Edits to a minibinder against a Saprospiraceae NUDIX domain protein

The target is a NUDIX domain-containing protein from the bacterial family Saprospiraceae.

Target sequence: MSKDRQRYEIYVNDRLLMLLHEDELESLPSDPEALVTPYQGQAKTLFQYLDLLENSPRFNKVVLFSNDTRSVYQDLKNLLVYVPAAGGVIENNSGEILMIYRRGFWDLPKGKLDQGEKFIMAALRECEEETGLHGLELKSKIGKTFHFFRDKNQIRCIKKTQWYHLAYAGVDPPKPQAEENIEVCEWVKPQESLLKNPVHVNIQLIVNLFLTKKRNGPAR

The binder is a 65-residue miniprotein that begins as: MSPEEVREFIAFMKSRNYIIRHLKTKVLVTNPQGEGAVLRPVDLYRLGDPYRAFRRWMRKDGRFN

Here is the predicted structure of the unmutated complex.
């Protein structure tokens, strides 16, 4: 699919800013609580929609449509501090995935790229650092998530996290990295990971995408 | 679902300068600034009053009062 038609889903406090190609408006559900409006190329209006999603109780979703979604994403990225990150769904031989508990939330292992680092190398490094596991094997790319947040200085940031399916065939137990405020590393069945509370929407989406790709994988 | 009710809905929308863009099975209904929502016409008929349902949606948005 052309990059000018790519759908972007940017989460703002578990609310959604969607960048959608105008030819795909029919794909939207009938939803009077989702604001749907064209993006007309004035990049500063993106702040208004981000502030709306961040601060107003009226909307769970804003859809900005255009004829070139990549261009809208680039405008958004140019207004914000870009934070590339990578993480993994680590699967063991029993089909369980590794969840972490960090800063009051269930999460997947992930972290920011170092300068010049490729996404896959960051995913492997962060997963090994945060869980103590070694010998992780890349199986595939799962997908990516976008999250808007304000840093400790109130600077507007957009985090792009690339997610990978990583296999662990070893027998060593995971060891949570206390320096990163990780209190628990736990093998869970993927269906049970969706029931963890609290857990961010982005994590649920990645686990669901992982499960979808497994169902559509090689013949059994 | 009455053809007369659909015509009344469209006439009301036009009288308020709302713009209707027909999609495949849904409509995009916007104010002149382009802010709006995607709706199925049949969902309005389930409420029994397409003008009331649409006005409620627009007030909840806060931008169409």
């Amino acid at each position: 699919m052309s990059k000018d038609r790519q759908r972007y889903e940017i989460y703002v406090n578990d609310r959604l800013l969607m960048l959608l190609h105008e030819d795909e408006l029919e794909s939207l559900p009938s939803d009077p609580e989702a604001l749907v409006t064209p993006y007309q190329g004035q990049a500063k209006t993106l702040f208004q929609y981000l502030d709306l999603l961040e601060n107003s109780p009226r909307f769970n979703k804003v859809v900005l449509f255009s004829n070139d979604t990549r261009s809208v994403y680039q405008d958004l990225k140019n207004l914000l501090v870009y934070v590339p990150a990578a993480g993994g769904v680590i699967e063991n031989n029993s089909g369980e995935i590794l969840m972490i508990y960090r800063r009051g939330f269930w999460d997947l292992p992930k972290g920011k790229l170092d300068q010049g680092e490729k996404f896959i190398m960051a995913a492997l490094r962060e997963c090994e650092e945060e869980t103590g596991l070694h010998g992780l094997e890349l199986k595939s790319k799962i997908g990516k998530t976008f999250h808007f947040f304000r840093d400790k200085n109130q600077i507007r940031c957009i985090k792009k996290t690339q997610w990978y399916h990583l296999a662990y065939a070893g027998v060593d137990p995971p060891k949570p990295q206390a320096e990163e405020n990780i209190e628990v590393c736990e093998w869970v069945k993927p269906q049970e990971s969706l029931l963890k509370n609290p857990v961010h929407v982005n994590i649920q989406l990645i686990v669901n995408l992982f499960l979808t790709k497994k169902r559509n994988g090689p013949a059994r | 679902m009455s053809p007369e009710e659909v015509r009344e809905f469209i006439a009301f929308m036009k009288s308020r300068n709302y713009i209707i863009r027909h999609l495949k099975t849904k409509v995009l209904v916007t104010n002149p600034q382009g802010e709006g929502a995607v709706l199925r016409p049949v969902d309005l008929y389930r409420l029994g009053d397409p003008y009331r349902a649409f006005r409620r949606w627009m007030r909840k948005d806060g931008r169409f009062n």

The site on the target runs from E22 and the helical L25 and E26, through a loop spanning L28 to A34, into a strand spanning L35 to P38. Target R58 and F65 complete it. All structures and binding effects here are computed estimates, untested by experiment.

Each candidate is made from the current lead, initially the starting design, and compared with it. Edits always name binder residues.

1. L39R replaces a leucine in the binder's third strand that rests against target P32. The candidate performs about the same in silico and is not carried forward. The pose shifts, and the arginine only grazes target S30. Binder V38 trades its backbone hydrogen bond with target D31 for one with S30, while binder R40 loses S30. Binder E35 gains contact with target L35 and a salt bridge to target R58, so gains and losses may roughly cancel.

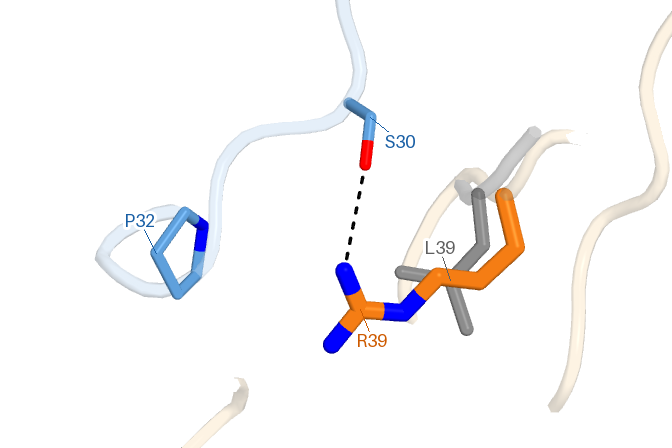
L39R is shown near target S30 and P32, with the old side chain gray, the new one orange and target residues blue, as in all close-ups. Only one of the repeated predictions is pictured each time, with dashes for its possible hydrogen bonds; the text counts only contacts that most of the models share.

2. K26Y and K60R come together. Binder K26, in a loop, forms a salt bridge with target E26 and hydrogen bonds involving the backbone at target E26 and L28. Binder K60, in the third helix, only brushes target R58. The pair is predicted to bind much more weakly, and the complex cannot be modelled with confidence. Tyrosine lacks the positive charge that suits E26, making K26Y the likelier cause, although the edits are not separated.

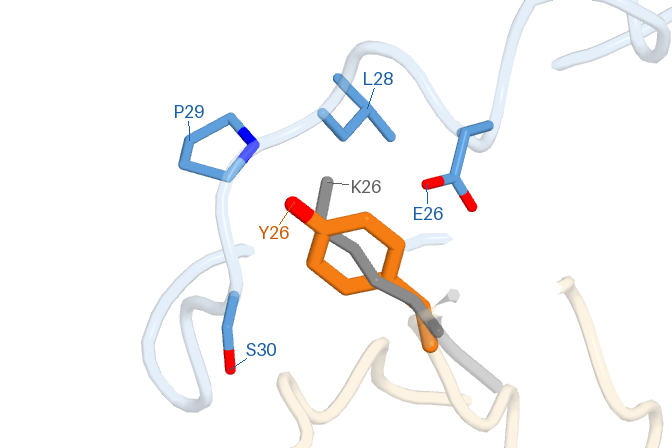
K26Y is shown beside target E26, L28, P29 and S30, with the candidate laid onto the earlier pose.

3. D43Y changes an aspartate in the binder's second helix that hydrogen-bonds to target S30. This candidate underperforms in silico, and its placement is uncertain. A short carboxylate is a good partner for a serine, and a bulky aromatic ring probably cannot reproduce that geometry.

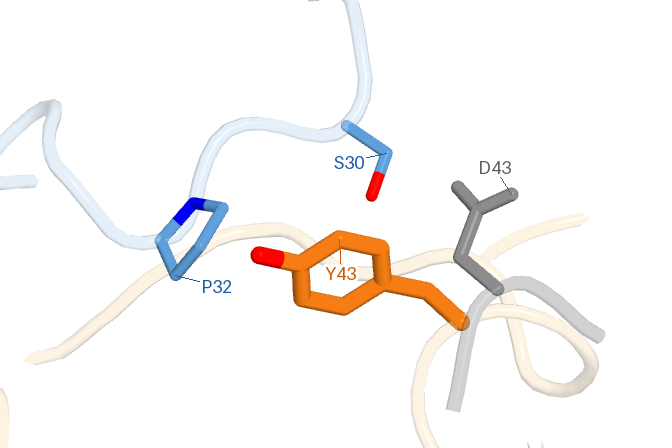
D43Y is shown near target S30 and P32.

4. G62P puts proline in place of a third-helix glycine that has no lasting contact with the target. Predicted binding is essentially unchanged, and the lead stays. The proline lies against target R58, binder E35 meets target L35, and binder R63 hydrogen-bonds to the backbone of target P32 and A34. These gains appear to be offset in the third strand and the loop after it, where binder V38 and R40 lose backbone hydrogen bonds and L39 leaves target P32.

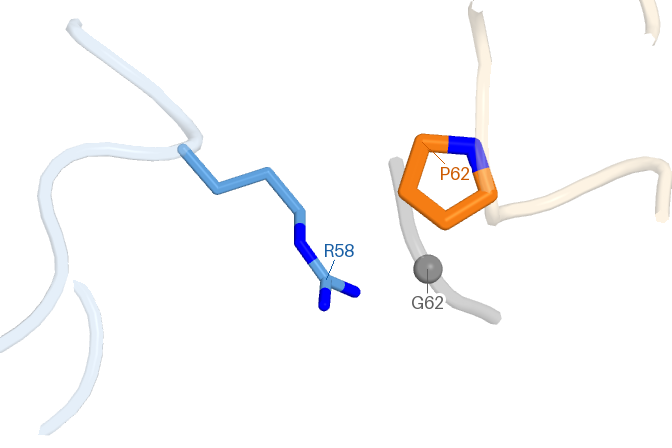
G62P is shown beside target R58.

5. K60Y alters the binder lysine that lightly contacts target R58. In silico the candidate is level with the current lead and is set aside. The tyrosine settles against target R58 and F59, and binder A37 gains contact with target P32. An aromatic ring suits such neighbors, but extra contact at this edge of the site seems to add little.

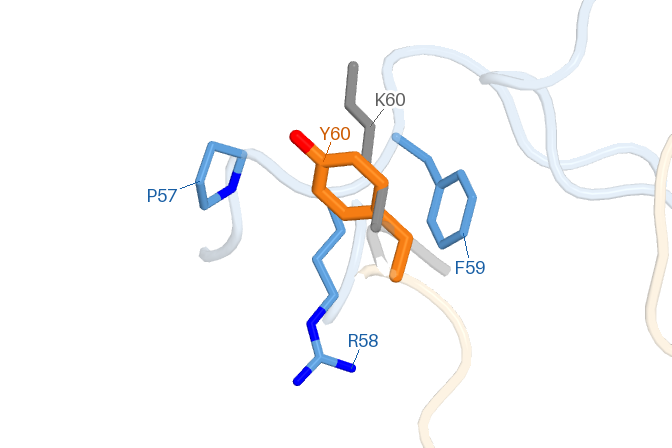
K60Y is shown with target P57, R58 and F59, with the earlier binder laid onto the new pose.

6. W57L shrinks a third-helix tryptophan that lies against target P32 and hydrogen-bonds to its backbone. No clear change in affinity is predicted, so the tryptophan remains. Leucine keeps the nonpolar contact but cannot make the hydrogen bond, which suggests that this bond is dispensable.

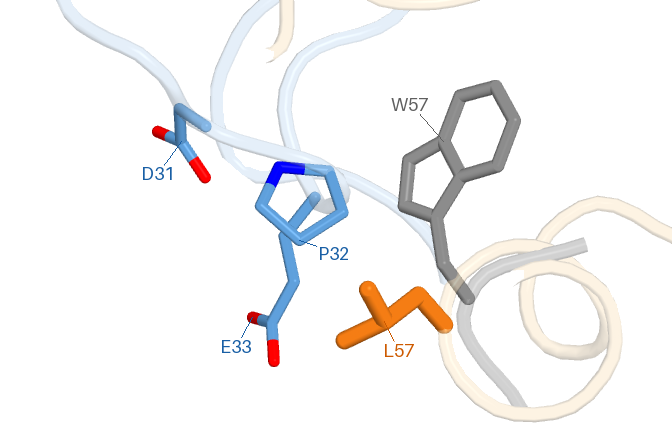
W57L is shown near target D31, P32 and E33.

7. K24R exchanges a binder loop lysine that leans on target E26 and forms a backbone hydrogen bond with it. The two designs are comparable in silico, and the edit is not kept. Arginine makes the same contacts, as is reasonable for another long, basic side chain in an interaction that relies partly on the main chain.

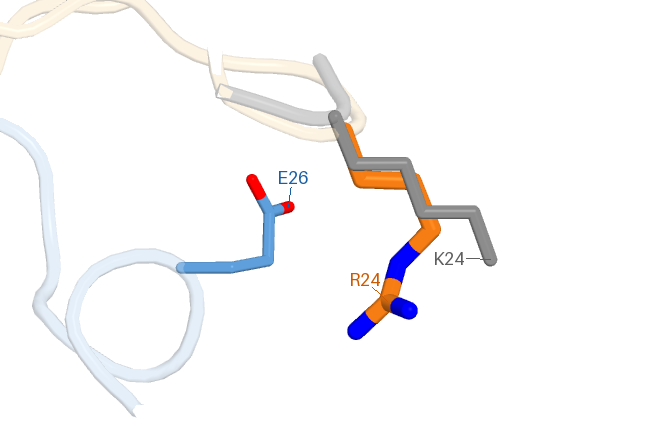
K24R is shown beside target E26.

8. R40T shortens the binder loop residue just after the third strand, which lies against target S30 and makes a backbone hydrogen bond to it. The candidate outperforms the starting design in silico and becomes the current lead. Threonine preserves both interactions, so the contacts do not explain the gain. They do suggest that a long side chain is not needed to hold S30.

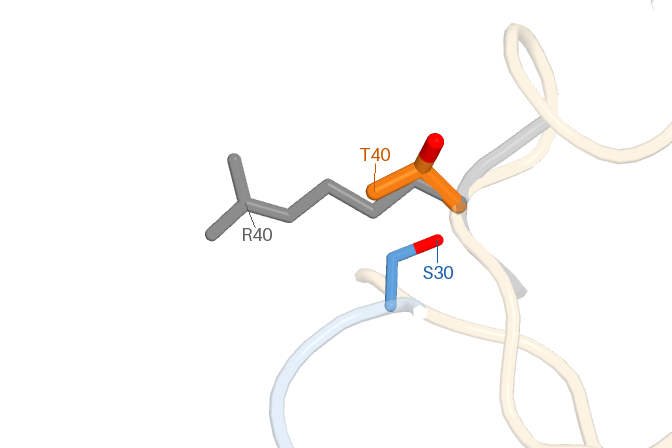
R40T is shown beside target S30.

9. F64W enlarges a phenylalanine near the end of the binder's third helix that makes no persistent target contact. Much weaker binding is predicted. The tryptophan does not engage the target either, and binder L39 loses a contact it has with target D31 in the current lead. That small change hardly explains the result, though the larger ring may disturb the binder's own packing.

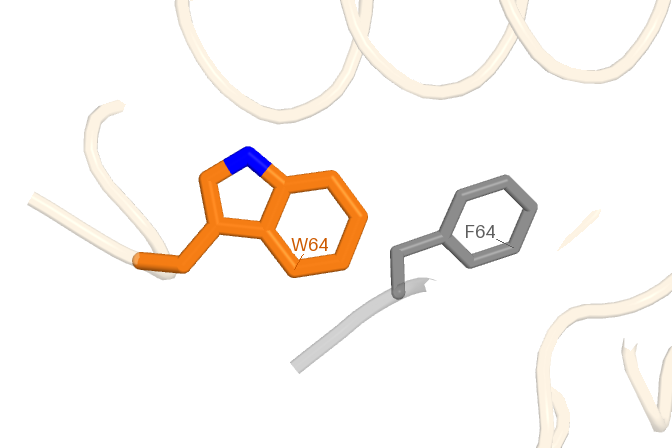
F64W is shown with the earlier binder laid onto the new pose and no target residue close enough to draw.

10. T40R and M58R are made together. The first restores arginine where threonine contacts target S30, and the second replaces a third-helix methionine that has no regular target contact. Predicted to bind far more tightly, this candidate becomes the current lead with both edits. Binder R40 holds S30 as before, and the new binder R58 makes no stable contact with the target. Elsewhere, binder R46 comes to rest on target P32, and binder L39 leaves target D31.

Because position 40 is back to its original residue, the candidate differs from the starting design only by M58R, which isolates that edit as the source of the advantage over the start. The effect seems indirect, perhaps through the seating of the binder's helices or a more positive charge facing an acidic stretch of the target.

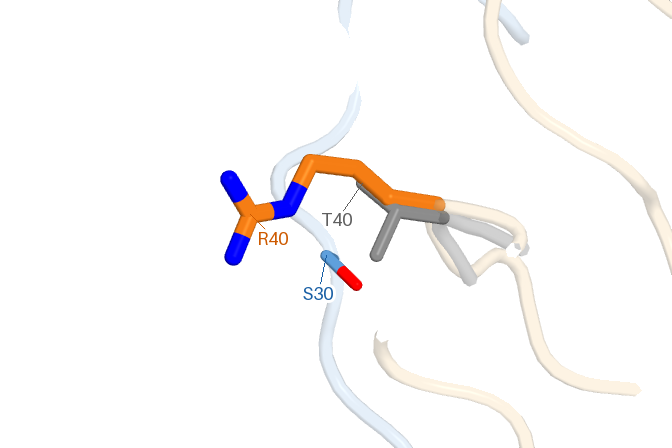
T40R is shown beside target S30.

11. R21K and T25V are paired. Binder R21, in the first strand, skims target E22, L25 and F65, while binder T25, in a loop, hydrogen-bonds to target E26 through both backbone and side chain. The candidate underperforms by a wide margin in silico, with no dependable binding geometry. Valine has roughly threonine's shape but lacks the hydroxyl that can donate to a carboxylate. That loss is a plausible cause, although T25V is not tried alone.

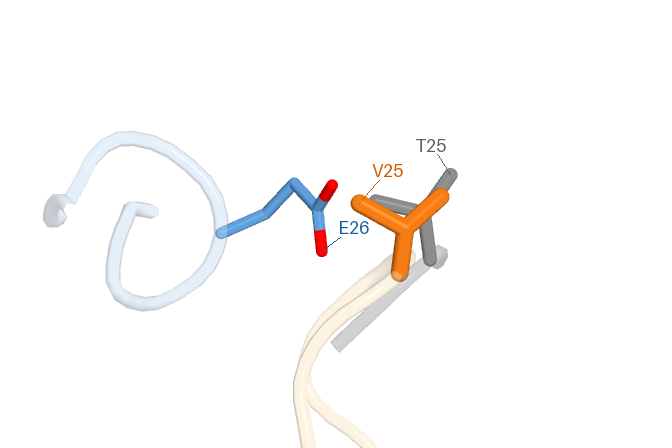
T25V is shown beside target E26, with the candidate laid onto the earlier pose.

12. R21S cuts back the same binder arginine, with its glancing contacts to target E22, L25 and F65. The prediction is much the same as for the current lead, which stays. Serine makes no lasting target contact, so the arginine's contacts seem to matter little. This strengthens the suspicion of T25V in the previous candidate without proving it.

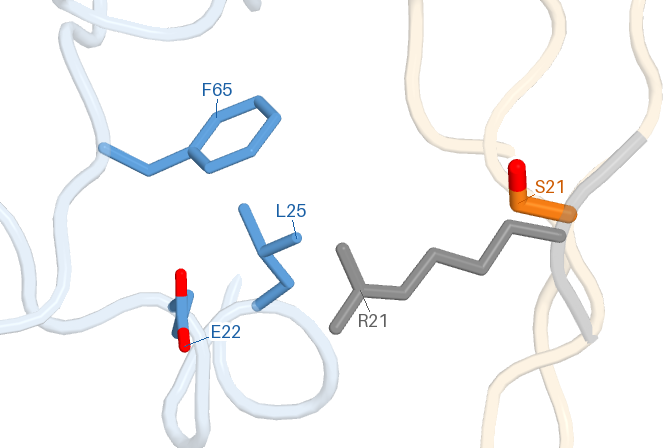
R21S is shown near target E22, L25 and F65.

13. R46K changes the second-helix arginine that lies against target P32. It makes little difference in silico and is not adopted. Lysine keeps the contact, probably because either residue can lay a stretch of methylene groups against the proline ring.

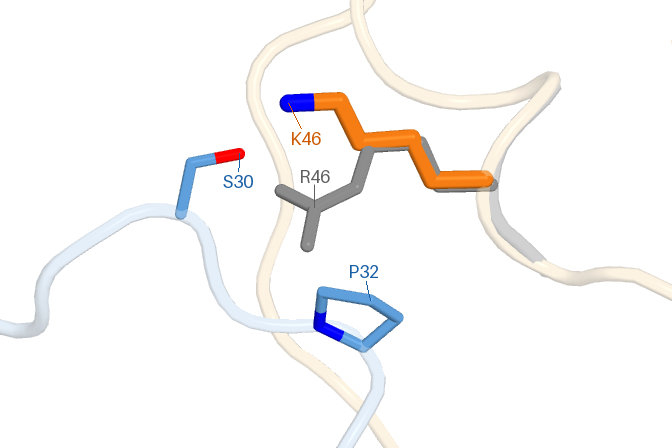
R46K is shown near target S30 and P32.

14. A37W and V38N alter neighbors in the binder's third strand. A37 contacts target P32, while V38 nestles against target L28 and V36 and shares a main-chain hydrogen bond with target D31. Predicted affinity falls sharply, and no reliable pose emerges. Tryptophan may be too large for the space beside P32, and asparagine brings a polar amide to a hydrophobic patch. Either edit, or both, could be responsible.

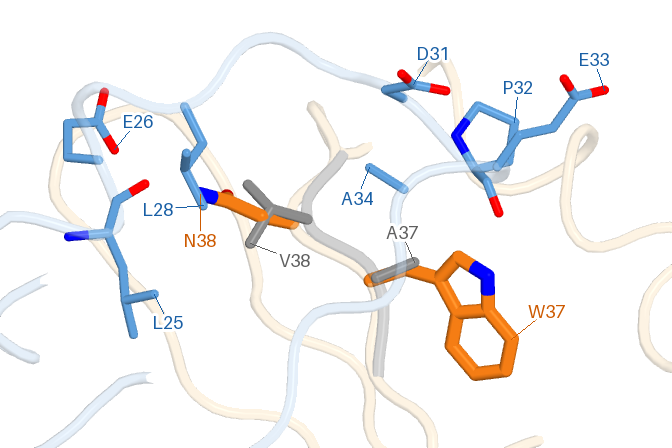
V38N and A37W are shown with target L25, E26, L28, D31, P32, E33 and A34, with the candidate laid onto the earlier pose.

15. G34L adds a side chain to a third-strand glycine whose backbone hydrogen-bonds to target T37. The candidate is predicted to bind far more weakly, and its position on the target is uncertain. Glycine can adopt backbone angles that are costly for leucine, so the edit may distort the strand as it approaches the target.

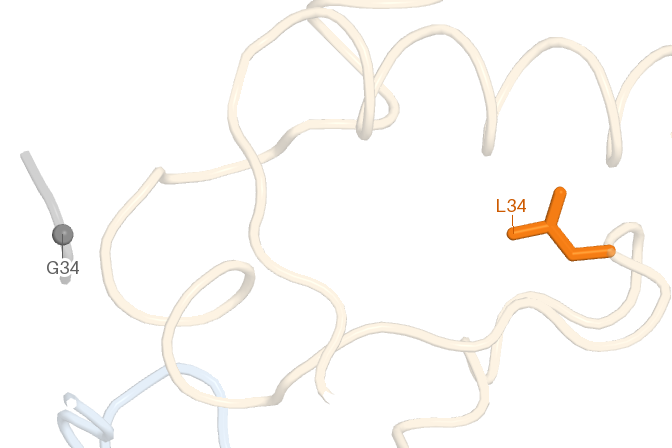
G34L is shown with the candidate laid onto the earlier pose and no target residue close enough to draw.

16. L39F and D43E enlarge two binder residues, the leucine against target P32 and the aspartate bonded to target S30. Together they underperform heavily in silico. Glutamate keeps the hydrogen bond, but phenylalanine leaves P32 and only brushes S30. Binder A37 also loses P32, and binder R40 loses both its interactions with S30. The added bulk may unseat this part of the binder, but neither edit can be singled out. L39R loses similar contacts without a penalty, though it gains others in exchange.

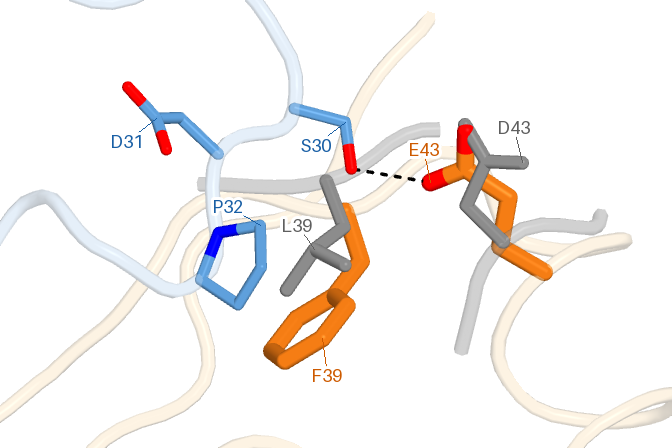
L39F and D43E are shown near target S30, D31 and P32.

17. G36Q replaces the third-strand glycine that pairs, backbone to backbone, with target V36. A large drop in binding is predicted, and the model gives no trustworthy arrangement of the complex. Glutamine has the same main-chain bonding groups, so the likely difficulty is that its side chain crowds the closely paired strands or alters their conformation.

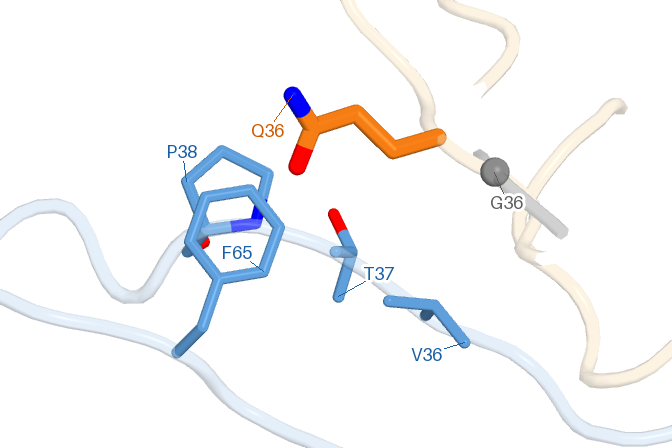
G36Q is shown near target V36, T37, P38 and F65, with the candidate laid onto the earlier pose.

The best design overall is candidate 10, which carries M58R as its only net edit. It is predicted to bind far more tightly than the starting design, with a confidently modelled interface.

Final sequence: MSPEEVREFIAFMKSRNYIIRHLKTKVLVTNPQGEGAVLRPVDLYRLGDPYRAFRRWRRKDGRFN

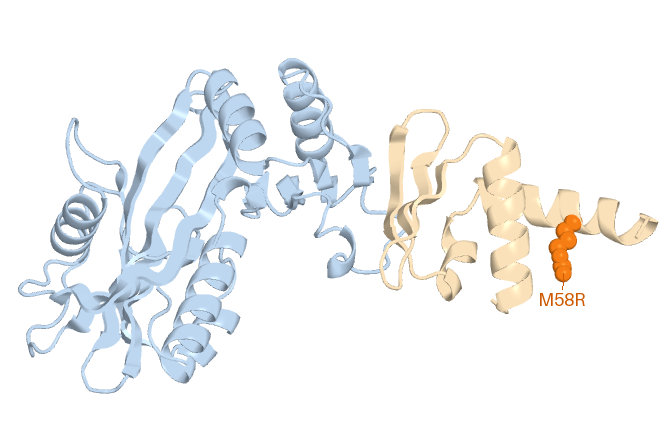
The final complex is shown with the target pale blue, the binder pale orange and the side chain that differs from the start as orange spheres.

The predictions favor a binder that lays its third strand closely along the target, with glycines at 34 and 36 making backbone hydrogen bonds to target T37 and V36. Nonpolar binder L23, L28 and V38 cover the hydrophobic surface formed by target L25, L28, V36 and F65. At target E26, the models favor the hydroxyl of binder T25 and the basic K26, with lysine or arginine at 24. Around target S30 and P32, they favor a compact A37, leucine at 39 and aspartate at 43, with either basic residue at 46. The preferences at 25, 26, 37, 38 and 39 are less certain because they rest on paired edits.

Binder positions 21, 57, 60 and 62 tolerate substitution in silico, and added contacts at the rim bring no clear reward. Residues without steady target contact still matter, with arginine favored at binder position 58 and phenylalanine over tryptophan at 64. The edits to avoid, by these predictions, are those that put side chains on the two strand glycines, crowd the target's S30 to P32 loop, or take hydrogen-bond donors away from target E26.